Side-chain swaps in an antibody Fv against a DUF2147 protein

The target is a DUF2147 domain-containing protein from Sphingomonadaceae, and its sequence here may cover just one domain: MVAALLALAVLAGGPAPASPVDGTWHNPKNSVAVKTGVCPDRTAGDTLCGWVVRADDEAQADARDGGTPKLIGAALLRDYRPSGHNKWSGEIFVPDMGRTFGSTLTLVDANTIAVKGCLVGGFFCKTQTWHRG

The site spans helices, strands and loops, and mixes charged and hydrophobic side chains. The binder is an antibody Fv that starts as: VH: DVQLQESGPSLVKPSQTLSLTCSVTGDLSEDDLWSWIRKFPGNRLEYMGYVVYSGVINYNPSLKSRISITRDTSKNQYYLDLNSVTTEDTATYYCANLQSFYWGQGTLVTVSA VL: DIVLTQSPATLSVTPGNSVSLSCRASQSSEVVIHWYQQKSHESPRLLIKYTRERDSGIPSRFRGRGRGTRFRLSINSVETEDFGMYFCQQTGALPVTFGGGTKLEIK

Backbone model:
């Protein structure tokens, strides 16, 4: 009974359930990979942030040209919060432009997300499909 | 694939309304910016305005009192009306989707007495 | 309005040489630049979108660069098919604006 209670306490104190958008995602060219997870300094487990964990030489050179000297480790997905069924809204930092855009992220299926960024006012939007891996 | 085709008159008299149609084929998105752009003699390009599927419109302020862009989603067409034209409105008129970067072939419209 | 100033107005080049075309924006904070080629009697053809992303089928000799107010289109080893007009376009702010163009012609 004591061992079972201690085992339940350990399980109850284990990691929060993984969000379906947690993981590593690569862009269409597979030139950049982003690791997603709960945003730092948040008490709720439903936020979404993402950091660059892999980038090829061209992506890093483009980022430097755009004013981002260190692409690997950069916070790409910033402060996303649930905004609907399988949807999150937040901001995306675009390293090769040195700019941040309002963005939505949609979970299309278990291995596919759609990331949409728009200019101010919701015009001139770009959507990319990212794949898990 | 998307294709755009301009149609309308090639000659318009001063003070009349220039009216053009853009016919669109292919897959459409609600985010598409169905636009009109013109190229003057001397190679200057001017954005005129756009309409989106929802009916939201943006006009270049330089044309705001003279321009109307409308659409008929059942025909996959959108339209340009430019009122009170002068010879300075002589240009090649393009329909274009500024979201997806597709352009029509353009149509030359001459404004002349 | 954001003014795009392209220079030079005309650029004469011998095929095989490399060139660089300039597009300068009147302000930096909202600019998103695209590049088009337009040959006589044709509609504009997209070359580069979002400063540096080549459109599908565009040869790698075309490269976009820039940030802030200063943008460039490079053409390495110009081919005879490259002669024509080149325009930059911004879509970062309304109204959309275009540069005055650079004519690339045979020397």
């Amino acid at each position: 009974m004591v061992a079972a209670l201690l085992a339940l306490a350990v399980l109850a104190g284990g990691p929060a359930p993984a969000s379906p958008v947690d993981g590593t995602w690569h862009n269409p060219k597979n030139s950049v990979a982003v690791k997603t997870g709960v945003c730092p300094d948040r008490t709720a487990g439903d936020t979404l942030c993402g950091w660059v964990v892999r980038a090829d030489d061209e992506a890093q050179a483009d980022a430097r040209d755009g004013g981002t000297p260190k692409l690997i480790g950069a916070a790409l997905l910033r402060d996303y919060r649930p905004s609907g069924h399988n949807k999150w809204s937040g901001e995306i930092f675009v390293p090769d432009m040195g700019r941040t855009f309002g963005s939505t992220l949609t979970l299309v299926d278990a291995n596919t997300i759609a990331v949409k960024g728009c200019l101010v006012g919701g015009f001139f939007c770009k959507t990319q499909t990212w794949h898990r891996g | 694939d998307v294709q755009l085709q301009e149609s309308g008159p090639s000659l318009v008299k001063p003070s009349q309304t220039l009216s053009l149609t853009c016919s669109v084929t292919g897959d459409l998105s609600e985010d598409d910016l169905w636009s009109w752009i013109r190229k003057f003699p001397g190679n200057r390009l001017e954005y005129m305005g756009y309409v989106v599927y929802s009916g939201v419109i943006n006009y270049n302020p330089s044309l705001k009192s003279r321009i109307s862009i409308t659409r008929d989603t059942s025909k996959n067409q959108y339209y340009l009306d430019l009122n009170s034209v002068t010879t300075e409105d002589t240009a090649t008129y393009y329909c274009a989707n500024l979201q997806s970067f597709y352009w029509g072939q353009g149509t030359l419209v001459t404004v002349s007495a | 309005d954001i003014v795009l100033t392209q220079s030079p107005a005309t650029l004469s080049v011998t095929p095989g040489n490399s060139v660089s075309l300039s597009c300068r924006a009147s302000q930096s904070s909202e600019v998103v630049i695209h590049w088009y080629q337009q040959k006589s009697h044709e509609s504009p053809r997209l070359l580069i979108k979002y400063t540096r992303e080549r459109d599908s089928g565009i040869p790698s000799r075309f490269r976009g660069r820039g940030r802030g107010t200063r943008f460039r289109l490079s053409i390495n080893s110009v081919e005879t098919e490259d002669f024509g007009m080149y325009f930059c376009q911004q879509t970062g702010a309304l109204p959309v604006t275009f540069g005055g163009g650079t004519k690339l012609e045979i020397k």

Heavy-chain and light-chain residues carry the prefixes H: and L:, while target residues have none. Numbering runs sequentially along each chain and follows no antibody scheme. All structures and binding changes are a model's predictions, and none has been observed experimentally. Each variant is made from and compared with the running best, initially the starting design.

Q: What does L:E53→S do in CDR-L2?

A: Predicted affinity falls. The glutamate forms a salt bridge with K126, whereas serine finds no lasting contact, probably because it is short and uncharged. L:E53 stays.

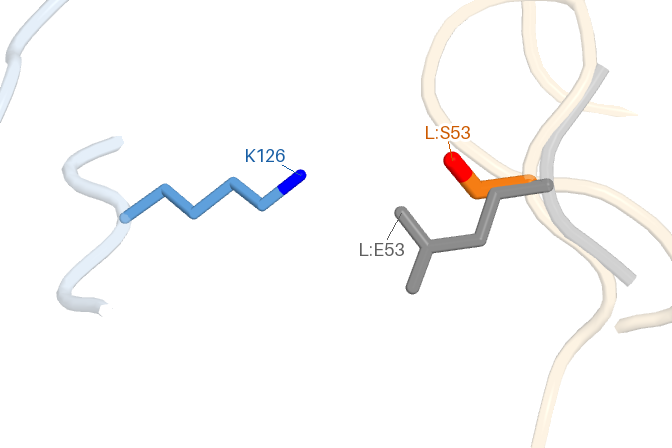
L:E53→S beside K126, with the old side chain gray, the new one orange and the target blue. Here and below, any dashes link polar atoms that lie close in one sampled model; the text goes by what most predictions agree on, which may be fewer bonds.

Q: How does the neighbouring swap L:R52→F fare?

A: It is predicted to be severely damaging. Arginine lies against D62 and D96, forms salt bridges with D65 and D96, and hydrogen-bonds to the D96 backbone. With phenylalanine, the complex cannot be modelled reliably. A nonpolar ring presumably has little to offer this acidic patch, and arginine is kept.

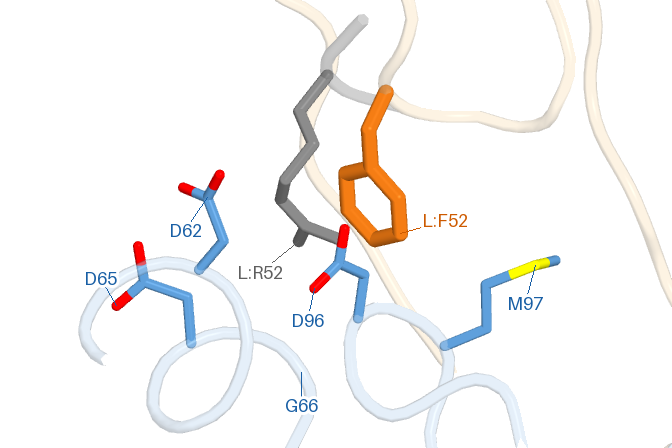
L:R52→F with D62, D65, G66, D96 and M97.

Q: What follows from L:G92→S in CDR-L3?

A: The modelled interaction gets much weaker, so glycine remains. It only grazes L119, yet the serine variant has no dependable placement on the target. The loop may need glycine's backbone freedom, though the contacts cannot establish this.

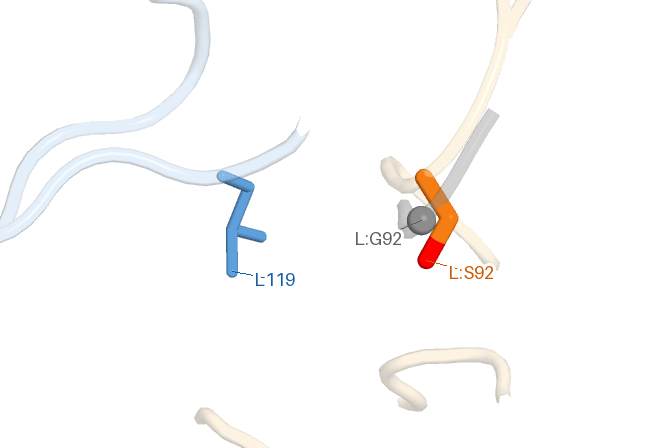
L:G92→S near L119.

Q: What is the effect of L:T51→H in CDR-L2?

A: Predicted affinity rises, and this variant becomes the running best. Threonine has no stable partner, while histidine rests against M97. L:Y50 loses its M97 contact, but L:V32 now meets both M97 and F101. The larger ring plausibly gives the flexible methionine a better surface to settle on.

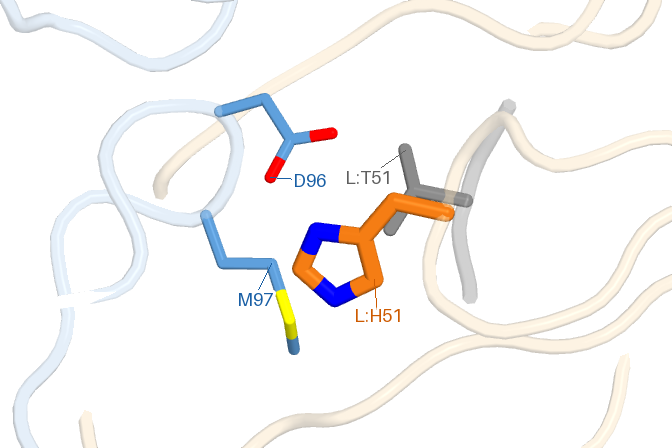
L:T51→H with D96 and M97.

Q: Does L:E30→D in CDR-L1 change anything?

A: Predicted affinity is essentially unchanged. Both residues make a backbone hydrogen bond to R99, and aspartate adds packing and a salt bridge with it. These additions bring no clear benefit, so glutamate is retained.

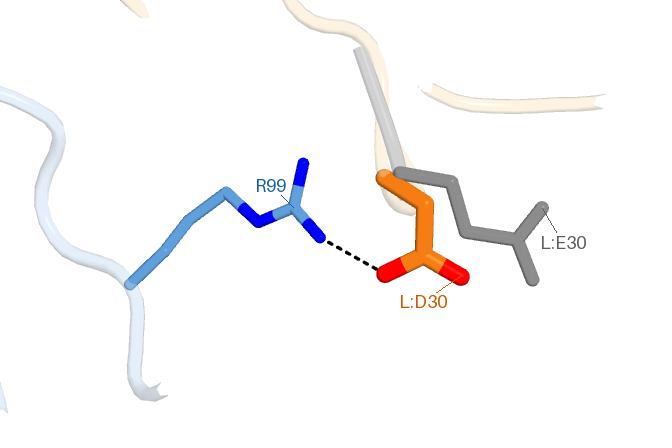
L:E30→D beside R99.

Q: What about L:V32→D in the same loop?

A: The variant underperforms badly in silico and is dropped. Valine sits against M97 and F101, while aspartate yields no trustworthy bound structure. The likely problem is the cost of stripping water from a charge placed among hydrophobic side chains.

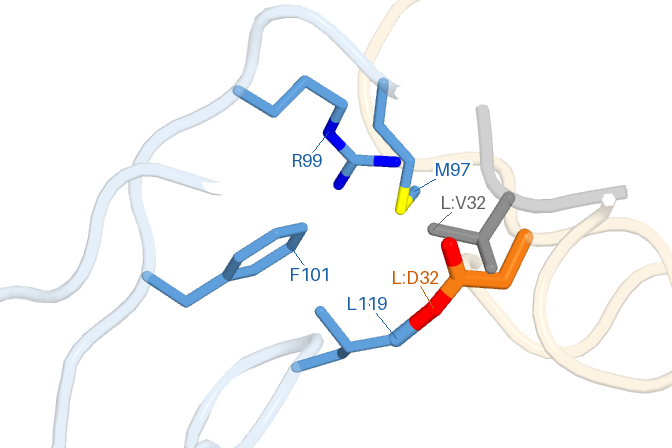
L:V32→D with M97, R99, F101 and L119.

Q: How does H:L98→I in CDR-H3 compare?

A: It is predicted to be tolerated, without clear gain. Leucine only brushes F124, and isoleucine fits against it more closely. The two equally sized hydrophobic residues appear interchangeable here, and leucine stays.

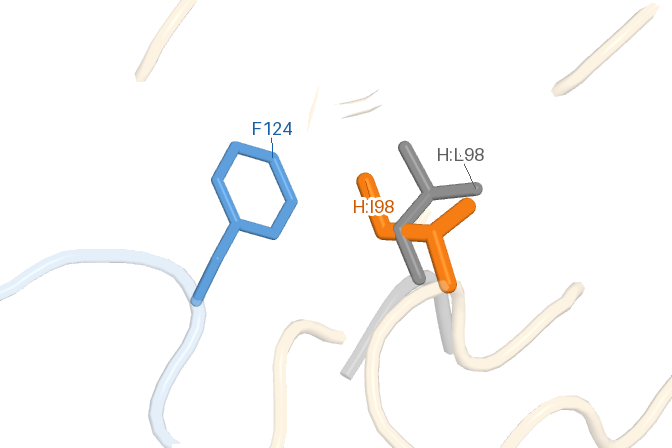
H:L98→I next to F124.

Q: What happens with H:Y50→F in CDR-H2?

A: The modelled interaction gets stronger. In the running best, tyrosine makes only glancing contact with F123, whereas phenylalanine packs against it. Contacts also appear between H:D31 and C125, L:R65 and D65, and L:L94 and V120. Removing the hydroxyl may let this nonpolar surface seat more snugly. The swap is carried forward alongside L:H51.

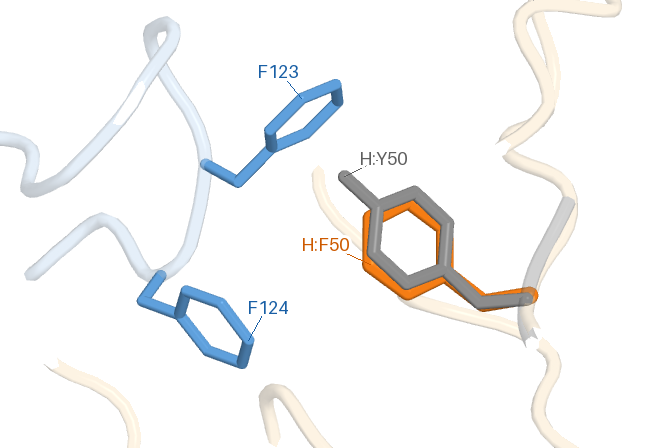
H:Y50→F with F123 and F124.

Q: Back in CDR-L3, what does L:G92→Y do?

A: Predicted affinity falls, and glycine is kept. Glycine lightly touches L119 and V120. Tyrosine leans on R99 instead, while the backbone hydrogen bond from L:E30 to R99 and the H:D31 contact with C125 disappear. Since small serine also fares poorly, the trouble may be having a side chain at all, more than its bulk.

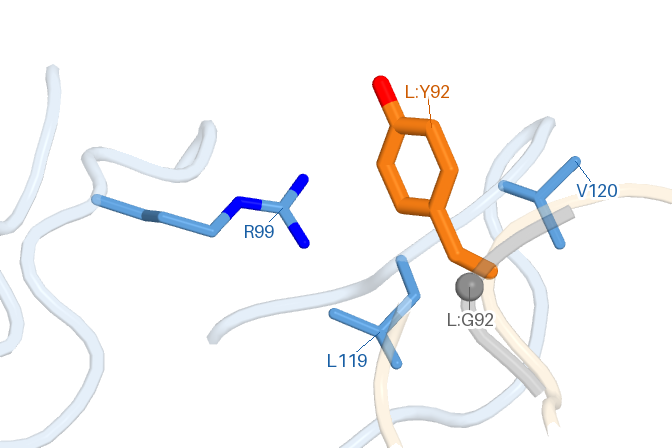
L:G92→Y with R99, L119 and V120.

Q: What comes of H:V56→R in CDR-H2?

A: The variant performs about equally in silico and is not adopted. Arginine preserves valine's contact with F123, perhaps through its aliphatic stem, and adds a hydrogen bond to the G121 backbone. H:F50 picks up F124 as L:R65 lets go of D65, so gains and costs may cancel.

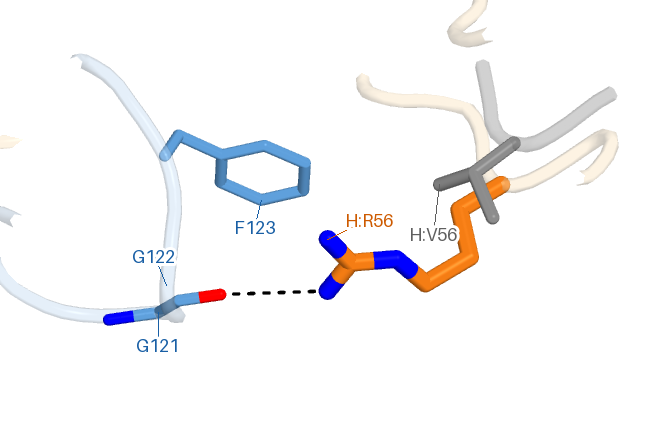
H:V56→R with G121, G122 and F123.

Q: How does the design respond to L:R52→T in CDR-L2?

A: Predicted affinity falls sharply. Threonine still touches D62 and D96 and hydrogen-bonds to D96, but the salt bridges to D65 and D96 vanish, as does the backbone hydrogen bond from L:G66 to D65. New salt bridges from L:R54 to E58 and L:R63 to D62 do not compensate. Together with the phenylalanine result, this suggests the patch needs a long, positive side chain at this very position. Arginine stays.

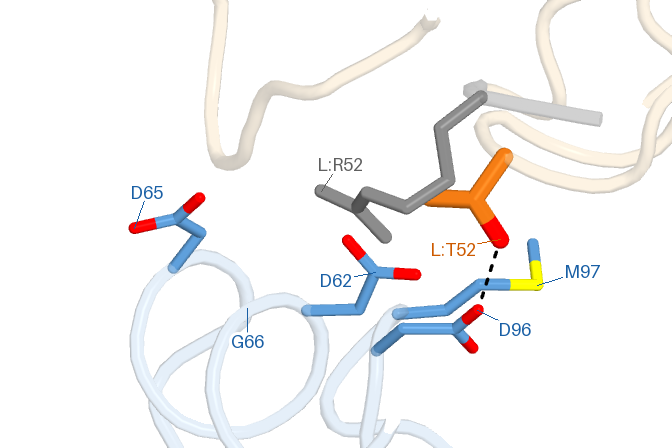
L:R52→T with D62, D65, G66, D96 and M97.

Q: What does L:E30→D do now that H:F50 is present?

A: The modelled interaction again holds steady, and glutamate remains. This time glutamate has the salt bridge with R99 and aspartate lacks it, while both keep the backbone hydrogen bond. A bridge that comes and goes with so little effect probably contributes little.

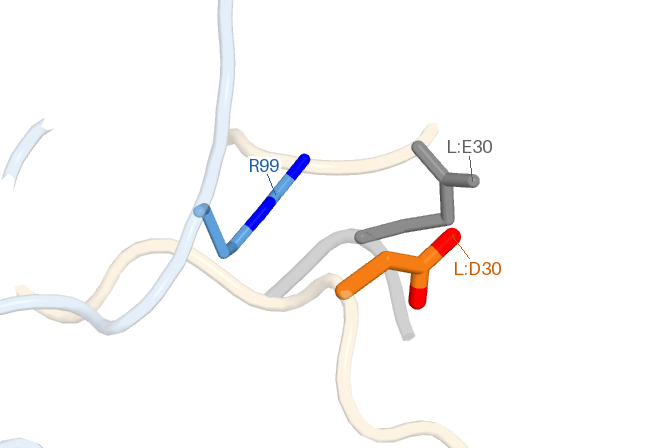
L:E30→D shown with R99.

Q: Where does H:Q99→N in CDR-H3 lead?

A: It outperforms the running best in silico and replaces it. Asparagine keeps glutamine's packing on F124 and its hydrogen bond to the C125 backbone, but no longer packs against C125. L:R65 also loses contact with D65. The contacts do not explain the gain, though a shorter amide might sacrifice less flexibility to make the same bond.

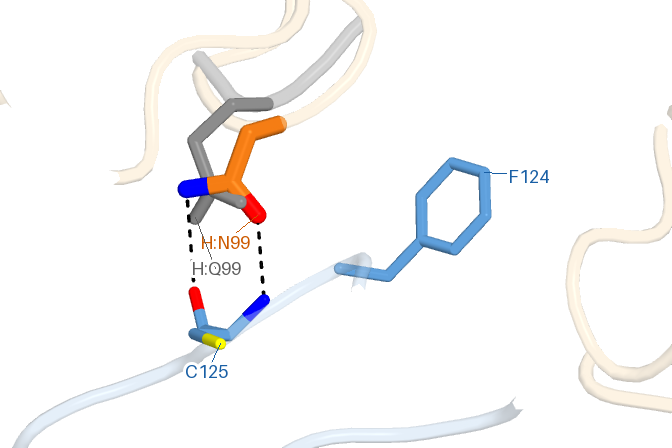
H:Q99→N with F124 and C125.

Q: What is the result of H:D31→P in CDR-H1?

A: The modelled interaction gets weaker. Aspartate forms a salt bridge with K116 and lies against C125, while proline merely skims C125. Losing the charge pair is the likely cause, and proline may also constrain the loop. Aspartate is retained.

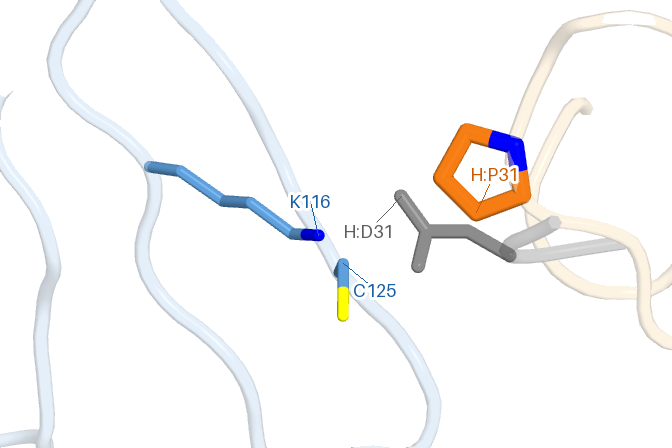
H:D31→P with K116 and C125.

Q: And H:L33→F, also in CDR-H1?

A: This swap is predicted to be damaging, so leucine stays. Leucine contacts both F123 and F124, but phenylalanine engages only F124. Although L:V32 gains contact with F101, H:D31 loses C125 and L:L94 loses V120. The rigid, larger ring may shift an already close fit.

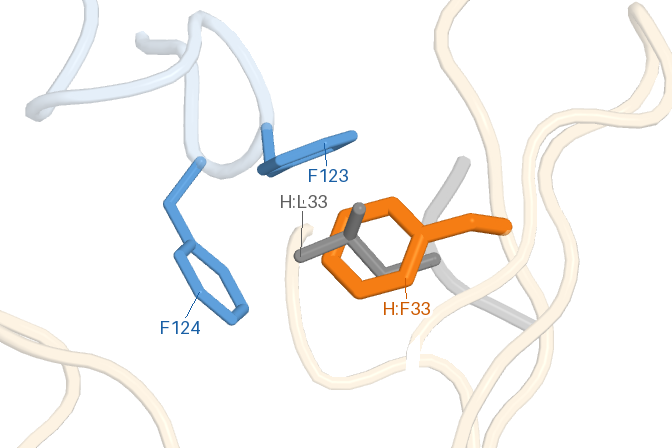
H:L33→F with F123 and F124.

Q: What does the reversion H:F50→Y do in CDR-H2?

A: Predicted affinity falls steeply. Tyrosine scarcely reaches F123, where phenylalanine packs well. H:V52 and H:V56 also lose F123, and L:L94 loses V120. One hydroxyl seems enough to unsettle the surrounding hydrophobic cluster, and phenylalanine is kept.

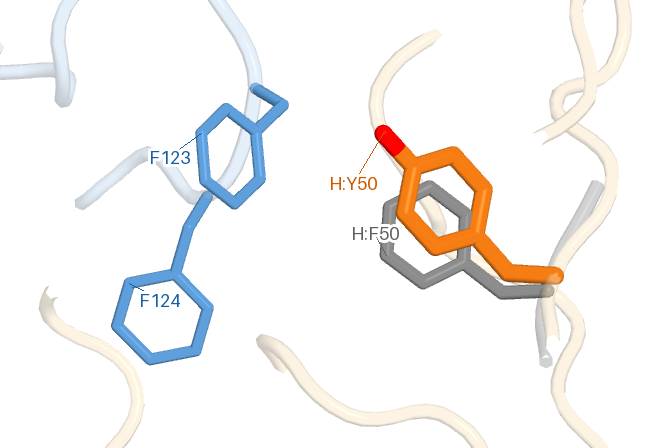
H:F50→Y with F123 and F124.

The overall best design carries L:T51→H/H:Y50→F/H:Q99→N. It far outperforms the start in silico, has a confidently modelled interface, and reads: VH: DVQLQESGPSLVKPSQTLSLTCSVTGDLSEDDLWSWIRKFPGNRLEYMGFVVYSGVINYNPSLKSRISITRDTSKNQYYLDLNSVTTEDTATYYCANLNSFYWGQGTLVTVSA VL: DIVLTQSPATLSVTPGNSVSLSCRASQSSEVVIHWYQQKSHESPRLLIKYHRERDSGIPSRFRGRGRGTRFRLSINSVETEDFGMYFCQQTGALPVTFGGGTKLEIK

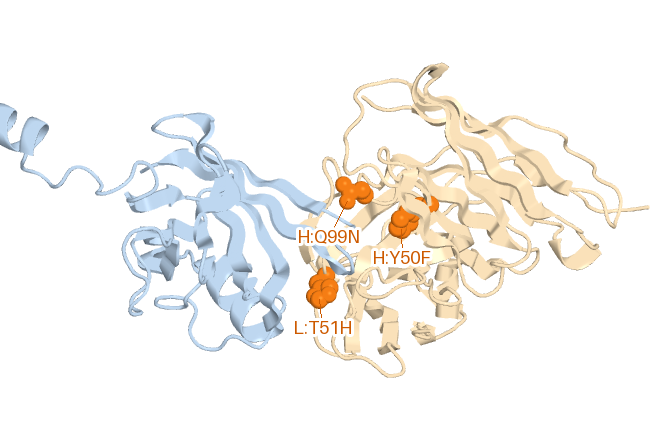
The final complex, with the target pale blue, the binder pale orange and the side chains changed by L:T51→H/H:Y50→F/H:Q99→N as orange spheres.

The predictions favor a closely fitted, largely nonpolar surface around the target's two adjacent phenylalanines. H:F50, H:V52 and H:V56 meet F123, L:T91 and L:V96 meet F124, and H:L33 and L:L94 touch both. Beside them, the short amide of H:N99 is preferred for bonding to the C125 backbone. Near M97 and L119, the favored residues are the ring of L:H51 and the small hydrophobic L:V32.

The predictions also favor complementary charges, above all L:R52 against D65 and D96, with acids at L:E53 and H:D31 facing K126 and K116. L:E30, H:V56 and H:L98 accept the alternatives tried, which shows that an added contact need not raise predicted affinity. The changes to avoid are removing those three key charges, restoring the hydroxyl at H:F50, putting a ring at H:L33, placing an acid at L:V32 and giving L:G92 a side chain.